Interviewer: What is the target?

Designer: A bacterial Ig-like domain-containing protein from Lokiarchaeum sp., possibly just one domain of it. The site is a face of strands and their neighbouring loops.

Interviewer: The target sequence is: MKDIVNPAIIIYLPLEDGIFGNTPPGFNISITEVNLDSTWYTIQGNVTQYPLTGTIGTIDQDAWNAALEGQITIIFYAQDRAGNIGTETVIVIKRIPSQPSIPGYNMYLLYGIVFIGLIITLQKKHKS

The starting nanobody, numbered sequentially like the target, is: EVQLVESGGGLVQAGGSLRLSCVASGIINDNTPLAWYRQPPGNERDWVATIVKDKITYADSVKGRFTVSRDNAKNTLYLQMNSLEPEDTATYYCWDFIRRIWGQGTLVTVSS

A model of the two together, with the target as the first chain:
């Protein structure tokens, strides 16, 4: 067996099964490698690689927006200069409590406009 | 140069089962994150499932019906599809996150 020394990754945040809404998870990781070359992450099988600029940060908002609700696999990758790649994975839950098109929400906005207009009309009649 | 080749697709009746295979020409191991995707006719490619080490996640639409497994000795990723529905009709692809390569796909047609 050849000794293949992959970079080691530890994920402190996000926590396994953490629940997140529209705001993406923050992350806090550590990477152990003396000859580190590059680091990145992927989420929910999205093929796009998101470079890490530090070991603390926030998952990209556009990547998070594109992810489906439910279980989200976040994979962190670290590559050394010899080409060895270490990975570590966390699964979180994306759950959006508010719906993008809530009929009641739109209706309340519309009723609010009509109600304000009615009040103004009644006030004009009263002053007369 | 590593290639991925999907196989096992075909025509199946609703309620039936199929097992898809994705054979890599290079070594895959537990550190190789792999995924299944599918592309329904005339639609975008949709994520189906991901496997990394011992962690497997599924799209809600297939959870409980589809099972992913891998055989590292054969460099092969599997997708067992049970209780198939017409909505499962698609070309199925595997993806290697490290090598950033797709297979050529295998067509699954589920008739009602």
């Amino acid at each position: 067996m050849k000794d293949i020394v992959n970079p080691a990754i530890i994920i402190y945040l996000p926590l396994e099964d953490g629940i997140f809404g529209n705001t993406p998870p923050g992350f806090n990781i550590s990477i152990t490698e003396v000859n580190l070359d590059s680091t990145w992450y992927t989420i929910q099988g999205n093929v796009t690689q998101y470079p890490l600029t530090g070991t603390i940060g926030t998952i990209d908002q556009d990547a998070w927006n594109a992810a489906l609700e439910g279980q989200i696999t976040i994979i962190f990758y670290a590559q050394d200069r010899a080409g060895n790649i270490g990975t570590e994975t966390v699964i979180v839950i994306k759950r959006i409590p508010s719906q993008p098109s809530i009929p009641g929400y739109n209706m309340y906005l519309l009723y609010g406009i009509v109600f304000i207009g009615l009040i103004i009309t009644l006030q004009k009649k009263h002053k007369s | 140069e590593v290639q991925l080749v999907e196989s096992g697709g075909g025509l199946v009746q609703a309620g039936g089962s199929l097992r898809l295979s994705c054979v890599a020409s290079g070594i895959i191991n537990d550190n190789t994150p792999l995924a299944w995707y599918r592309q329904p006719p005339g639609n975008e490619r949709d994520w189906v499932a991901t496997i990394v080490k011992d962690k497997i996640t599924y799209a809600d639409s297939v959870k409980g019906r589809f099972t992913v497994s891998r055989d590292n000795a054969k460099n092969t990723l599997y997708l067992q599809m049970n209780s198939l529905e017409p909505e499962d009709t698609a070309t199925y692809y595997c993806w290697d996150f490290i090598r950033r390569i797709w297979g050529q796909g295998t067509l699954v047609t589920v008739s009602s």

Designer: All structures and binding outcomes here are computed, not measured.

Interviewer: What about the binder substitutions F97P, I98L and R100F, in CDR3?

Designer: F97 rests on target T42, G45 and Y77, I98 on target Y77 and I85, and R100 on target Q49. The design ranks far worse than the start. No reliable pose emerges, so the cause is unclear.

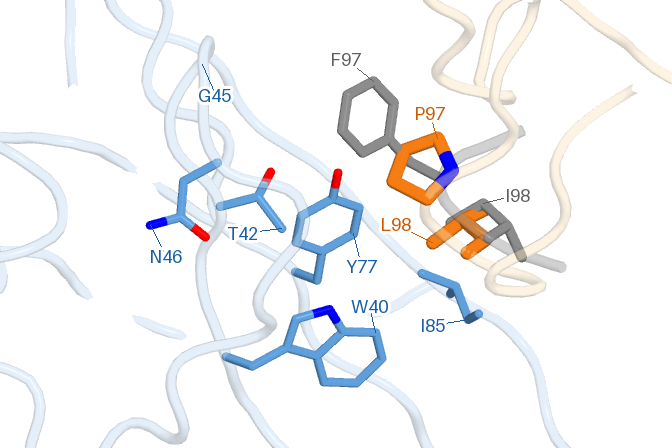
I98L and F97P near target T42, Y77 and I85, with old side chains gray, new ones orange and target residues blue. Only one of the repeated predictions is pictured each time, with dashes for its possible hydrogen bonds; some don't hold up in repeat predictions, and the text doesn't count them.

Interviewer: And F97V with R100A?

Designer: These shrink the side chains facing target Y77 and Q49. The predicted loss is large. The pose is uncertain, perhaps because shorter side chains leave gaps.

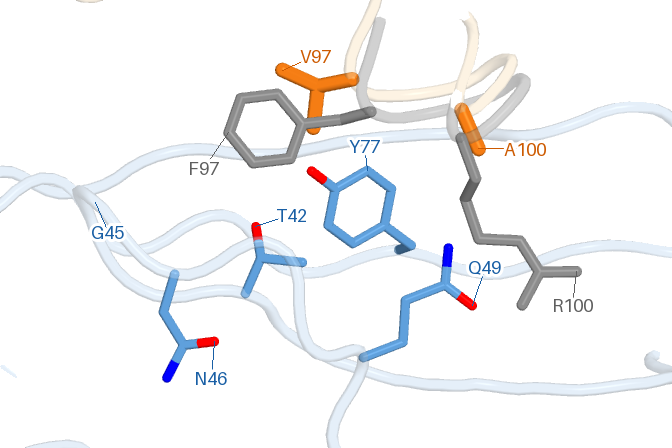
F97V and R100A near target T42, Q49 and Y77.

Interviewer: Suppose N31W joins F97P and I98M?

Designer: N31, in CDR1, grazes target N6 and T87, while F97 and I98 flank target Y77. This ranks far worse, with no dependable pose. Proline may distort CDR3, but it is not tested alone.

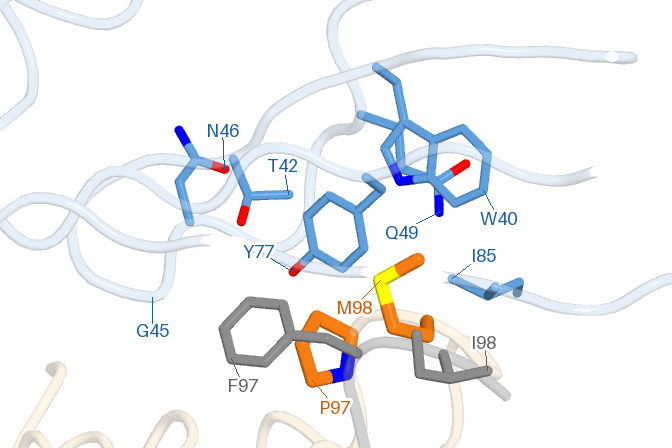
F97P and I98M laid onto the earlier pose, near target T42, Y77 and I85.

Interviewer: What does P33R do?

Designer: P33, in CDR1, sits against target I75 and Y77. A large predicted loss follows. The pose is unresolved; a long, charged side chain probably suits this hydrophobic patch poorly.

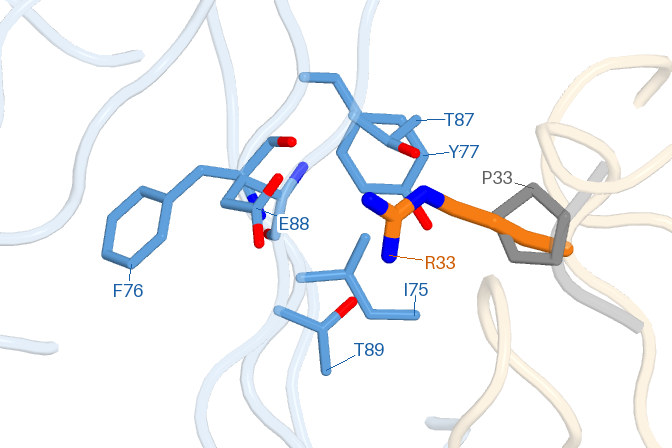
P33R laid onto the earlier pose, near target I75 and Y77.

Interviewer: And P33M?

Designer: Methionine replaces the same ring on target I75 and Y77. It ranks far worse, without a trustworthy pose, so charge alone seems not to be the problem.

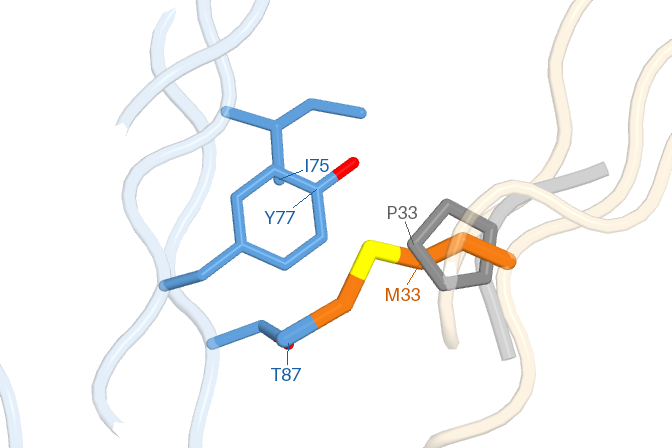
P33M near target I75, Y77 and T87.

Interviewer: How about T57S with F97D?

Designer: T57, in CDR2, hydrogen-bonds to target T73 and touches target I91; F97 covers target T42, G45 and Y77. The design ranks better and becomes the running best. S57 keeps the bond and meets target Q71, as do binder K63 and the Y58 backbone. D97 hydrogen-bonds to target T42 and Y77, whose hydroxyls plausibly prefer a carboxylate to a ring, though neither substitution is isolated.

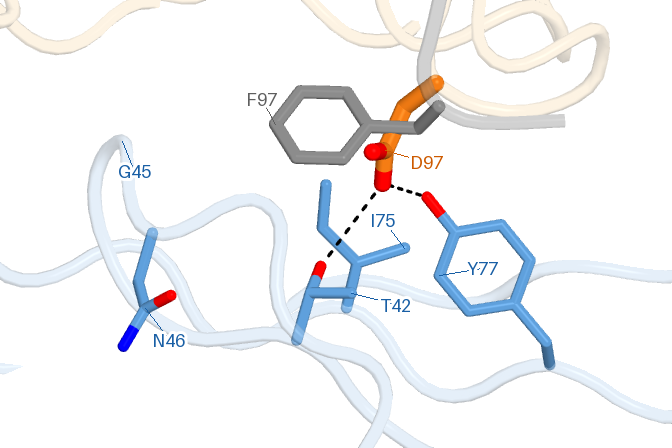
F97D near target T42 and Y77.

Interviewer: From there, S57N and R100L?

Designer: S57 contacts target Q71 and T73; R100 touches target Q49 and now bonds to the target V47 backbone. They bring a large predicted loss. N57 only brushes target T73 and I91, and binder Y58 and K63 lose their Q71 contacts. L100 still meets target Q49, but its side chain cannot hydrogen-bond. Both lost bonds may matter.

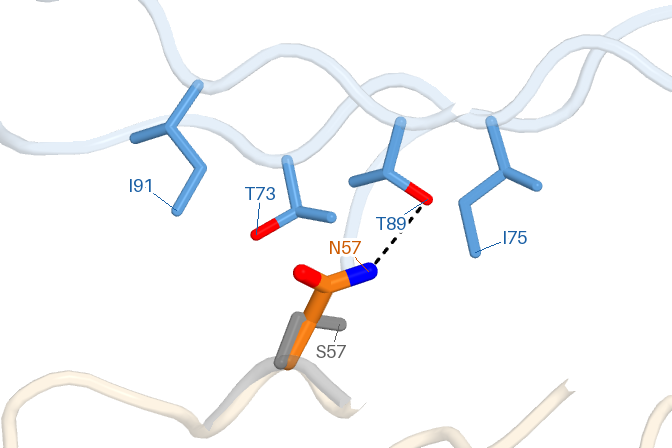
S57N near target T73 and I91, with the old binder laid onto the new pose.

Interviewer: What of N31R, I56M and D97L?

Designer: The N31 backbone bonds to target T87, I56 in CDR2 skims target Q71 and I91, and D97 bonds to target T42 and Y77. This ranks worse than the running best. All three replacements make only faint contact, and the missing hydrogen bonds are a likely cause.

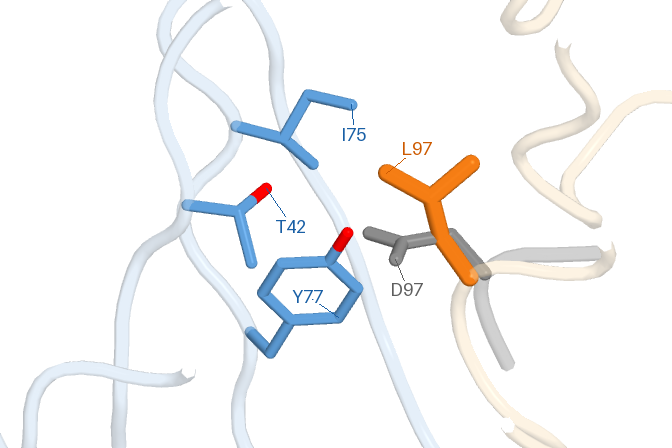
D97L near target T42, I75 and Y77.

Interviewer: And K53R, I56W and I98L?

Designer: K53, in CDR2, forms a salt bridge with target E88, I56 hardly reaches the target, and I98 lies on target I85. A predicted gain makes this the running best. R53 keeps the bridge and bonds to the target T87 backbone, L98 reaches target Y77 too, and binder D97 gains contacts, while W56 stays marginal. Arginine's multiple donors and leucine's shape may both help.

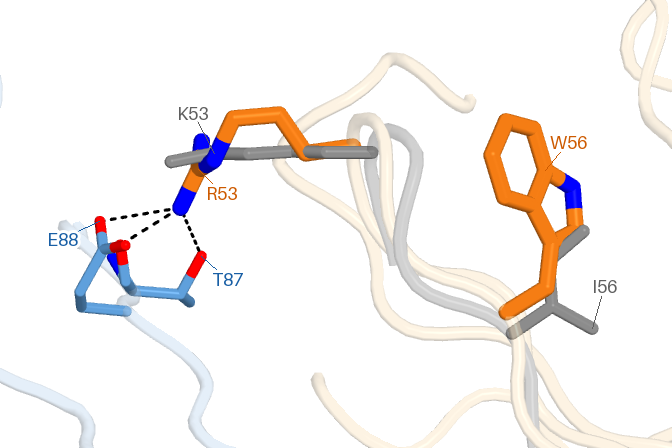
K53R and I56W, with target T87 and E88.

Interviewer: Then R53L with Y58F?

Designer: R53 holds target T87 and E88, and the Y58 backbone bonds to target Q71. The pair ranks worse. The nanobody shifts pose: L53 grazes target L110, outside the site, and F58 has no consistent contact. Losing the salt bridge may unseat CDR2.

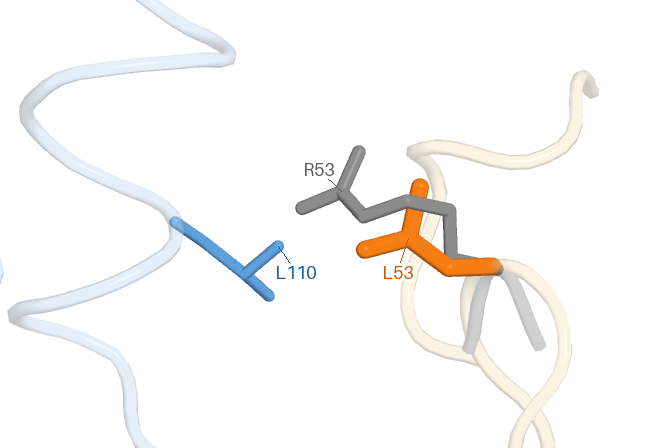
R53L near target L110, with the old binder laid onto the new pose.

Interviewer: What happens with P33L?

Designer: P33 starts out against target I75 and Y77. The predicted loss is large, and no convincing pose appears. All three replacements are bigger and more flexible, suggesting that proline's compactness or backbone restraint matters.

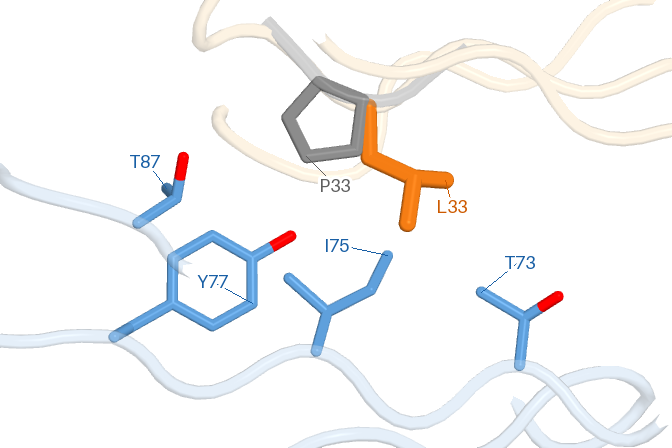
P33L laid onto the earlier pose, near target I75 and Y77.

Interviewer: And reversing a substitution with W56I?

Designer: W56 only skims target Q71 and I91. The ranking is about the same, so the running best keeps tryptophan. I56 is equally peripheral, although contacts from binder V52 and R53 to target T89 and T87 drop out. The earlier gain therefore probably comes from R53, L98 or both.

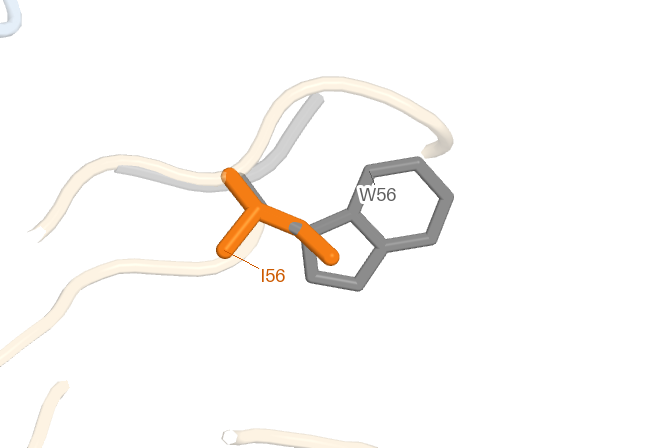
W56I, with no target residue close enough to draw.

Interviewer: How does D97L fare with R100S?

Designer: D97 bonds to target T42 and Y77, and R100 contacts target V47 and Q49. The design ranks far worse. Both replacements make only glancing contact, so CDR3 appears to lose its polar anchors.

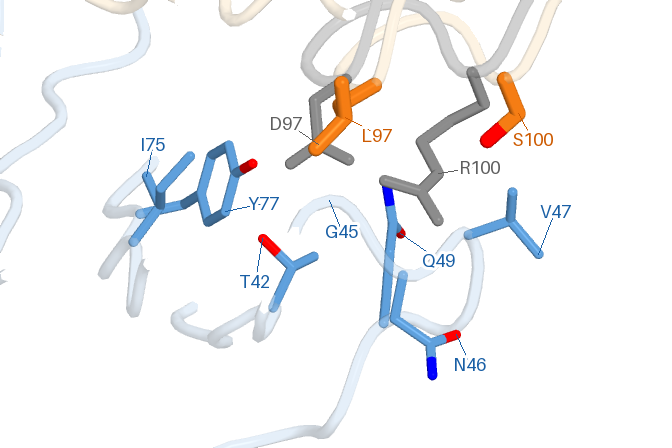
D97L and R100S near target T42, V47, Q49 and Y77.

Interviewer: What about V52M, S57P and Y58D in CDR2?

Designer: V52 leans on target T89, S57 contacts target Q71 and T73, and the Y58 backbone bonds to target Q71. The result is a large predicted loss with no credible pose. Proline lacks serine's hydroxyl and could bend the strand, but the blame cannot be assigned.

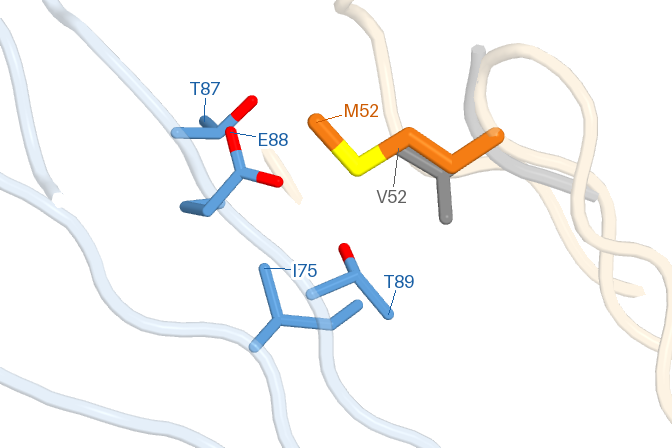
V52M laid onto the earlier pose, near target I75 and T89.

Interviewer: And R100S alone?

Designer: R100 spans the target V47 backbone and Q49. This ranks far worse, leaving the pose uncertain. Arginine itself evidently matters, probably by combining reach with hydrogen-bond donors.

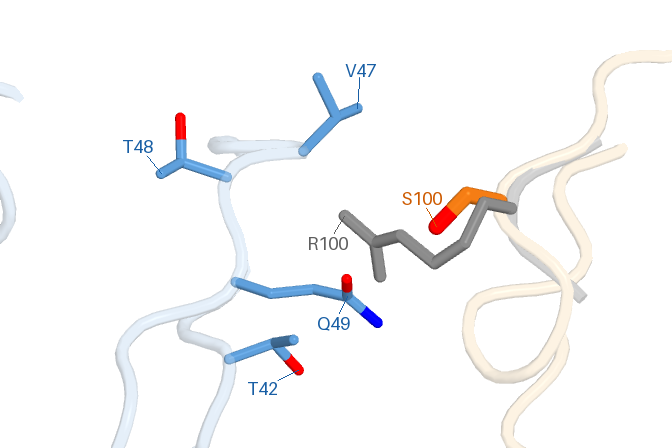
R100S laid onto the earlier pose, near target V47 and Q49.

Interviewer: Suppose N31T, W95L and R100H come together?

Designer: N31 now bonds to target T87 and the I85 backbone, while W95 and R100 in CDR3 contact target V47. They give a large predicted loss. No pose is dependable; losing arginine might suffice, leaving the other two unjudged.

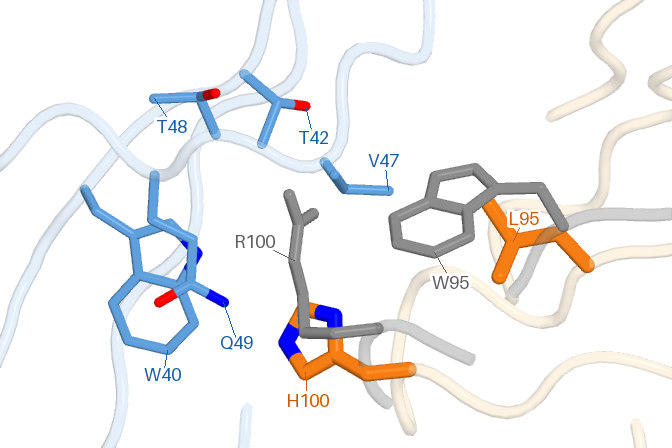
R100H and W95L near target V47 and Q49.

Interviewer: And N31T, R53K and D97W?

Designer: N31 and R53 both bond to target T87, and D97 to target T42 and Y77. The combination ranks far worse. T31 scarcely contacts the target and K53 keeps only the salt bridge. W97 lies against target T42, V47 and I75, while binder Y37 loses target G45. Added bulk apparently cannot replace the hydrogen bonds.

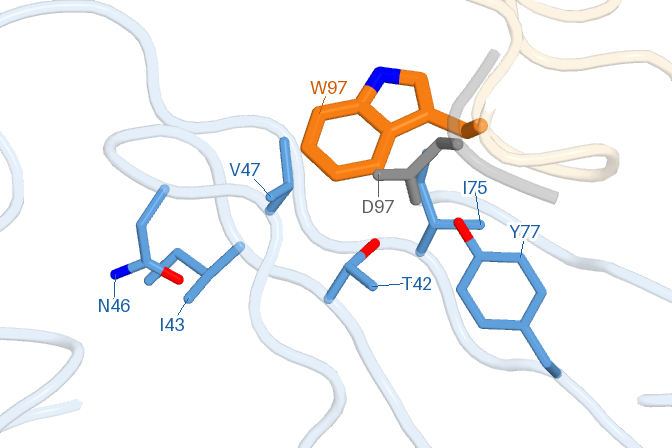
D97W near target T42, V47 and I75.

Interviewer: What about S57F, D97Y and L98Y?

Designer: S57 bonds to target T73, D97 to target T42 and Y77, and L98 covers target Y77 and I85. The predicted loss is large. With no reliable pose, crowding by three rings is only a guess.

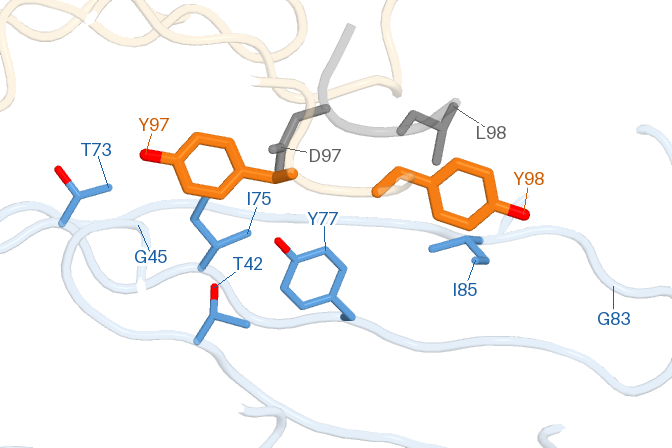
D97Y and L98Y near target T42, Y77 and I85.

Interviewer: And V52T?

Designer: V52 rests against target T89. The design ranks better and becomes the running best. T52 touches target I75 and T89 and hydrogen-bonds to T89. Threonine keeps valine's shape while adding a hydroxyl, which likely explains the gain, despite binder D54 now lying near the like-charged target E88.

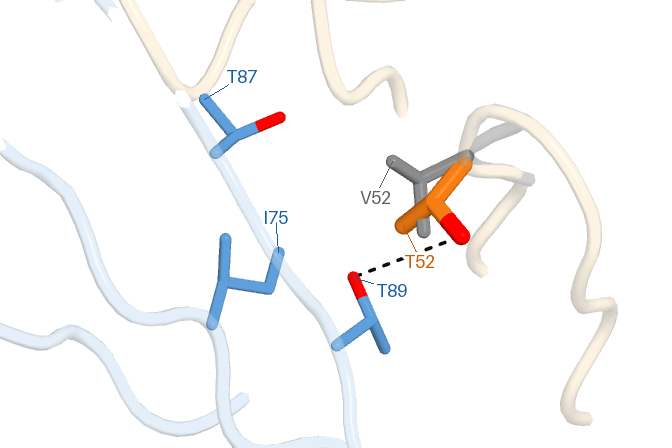
V52T near target I75, T87 and T89.

Interviewer: Which design is best overall?

Designer: That one, carrying V52T, K53R, I56W, T57S, F97D and I98L. It ranks far better than the start, with a confidently predicted interface. Its sequence is: EVQLVESGGGLVQAGGSLRLSCVASGIINDNTPLAWYRQPPGNERDWVATITRDKWSYADSVKGRFTVSRDNAKNTLYLQMNSLEPEDTATYYCWDDLRRIWGQGTLVTVSS

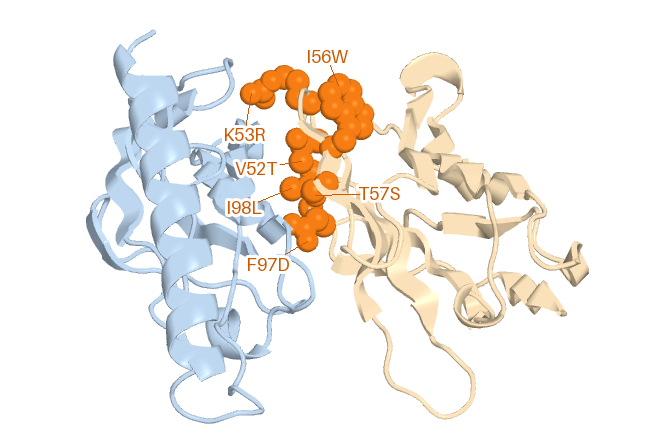
The final complex, target pale blue and binder pale orange, with side chains that differ from the start as orange spheres.

Interviewer: So what does this target want from a binder?

Designer: The predictions favor a compact hydrophobic centre ringed by hydrogen bonds. Binder P33 and L98 cover target I75, Y77 and I85. In CDR3, aspartate at 97 suits the hydroxyls of target T42 and Y77, and arginine at 100 reaches the target V47 backbone. In CDR2, small hydroxyl side chains at 52 and 57 suit target T89 and T73, and arginine at 53 pairs with target E88. Binder N31, Y37, K55 and W95 add contacts, though none is tested alone, while position 56 accepts isoleucine or tryptophan.

The predictions disfavor enlarging binder P33 or replacing R100 and, less certainly because those substitutions come in groups, hydrophobic side chains at 53, 57 or 97.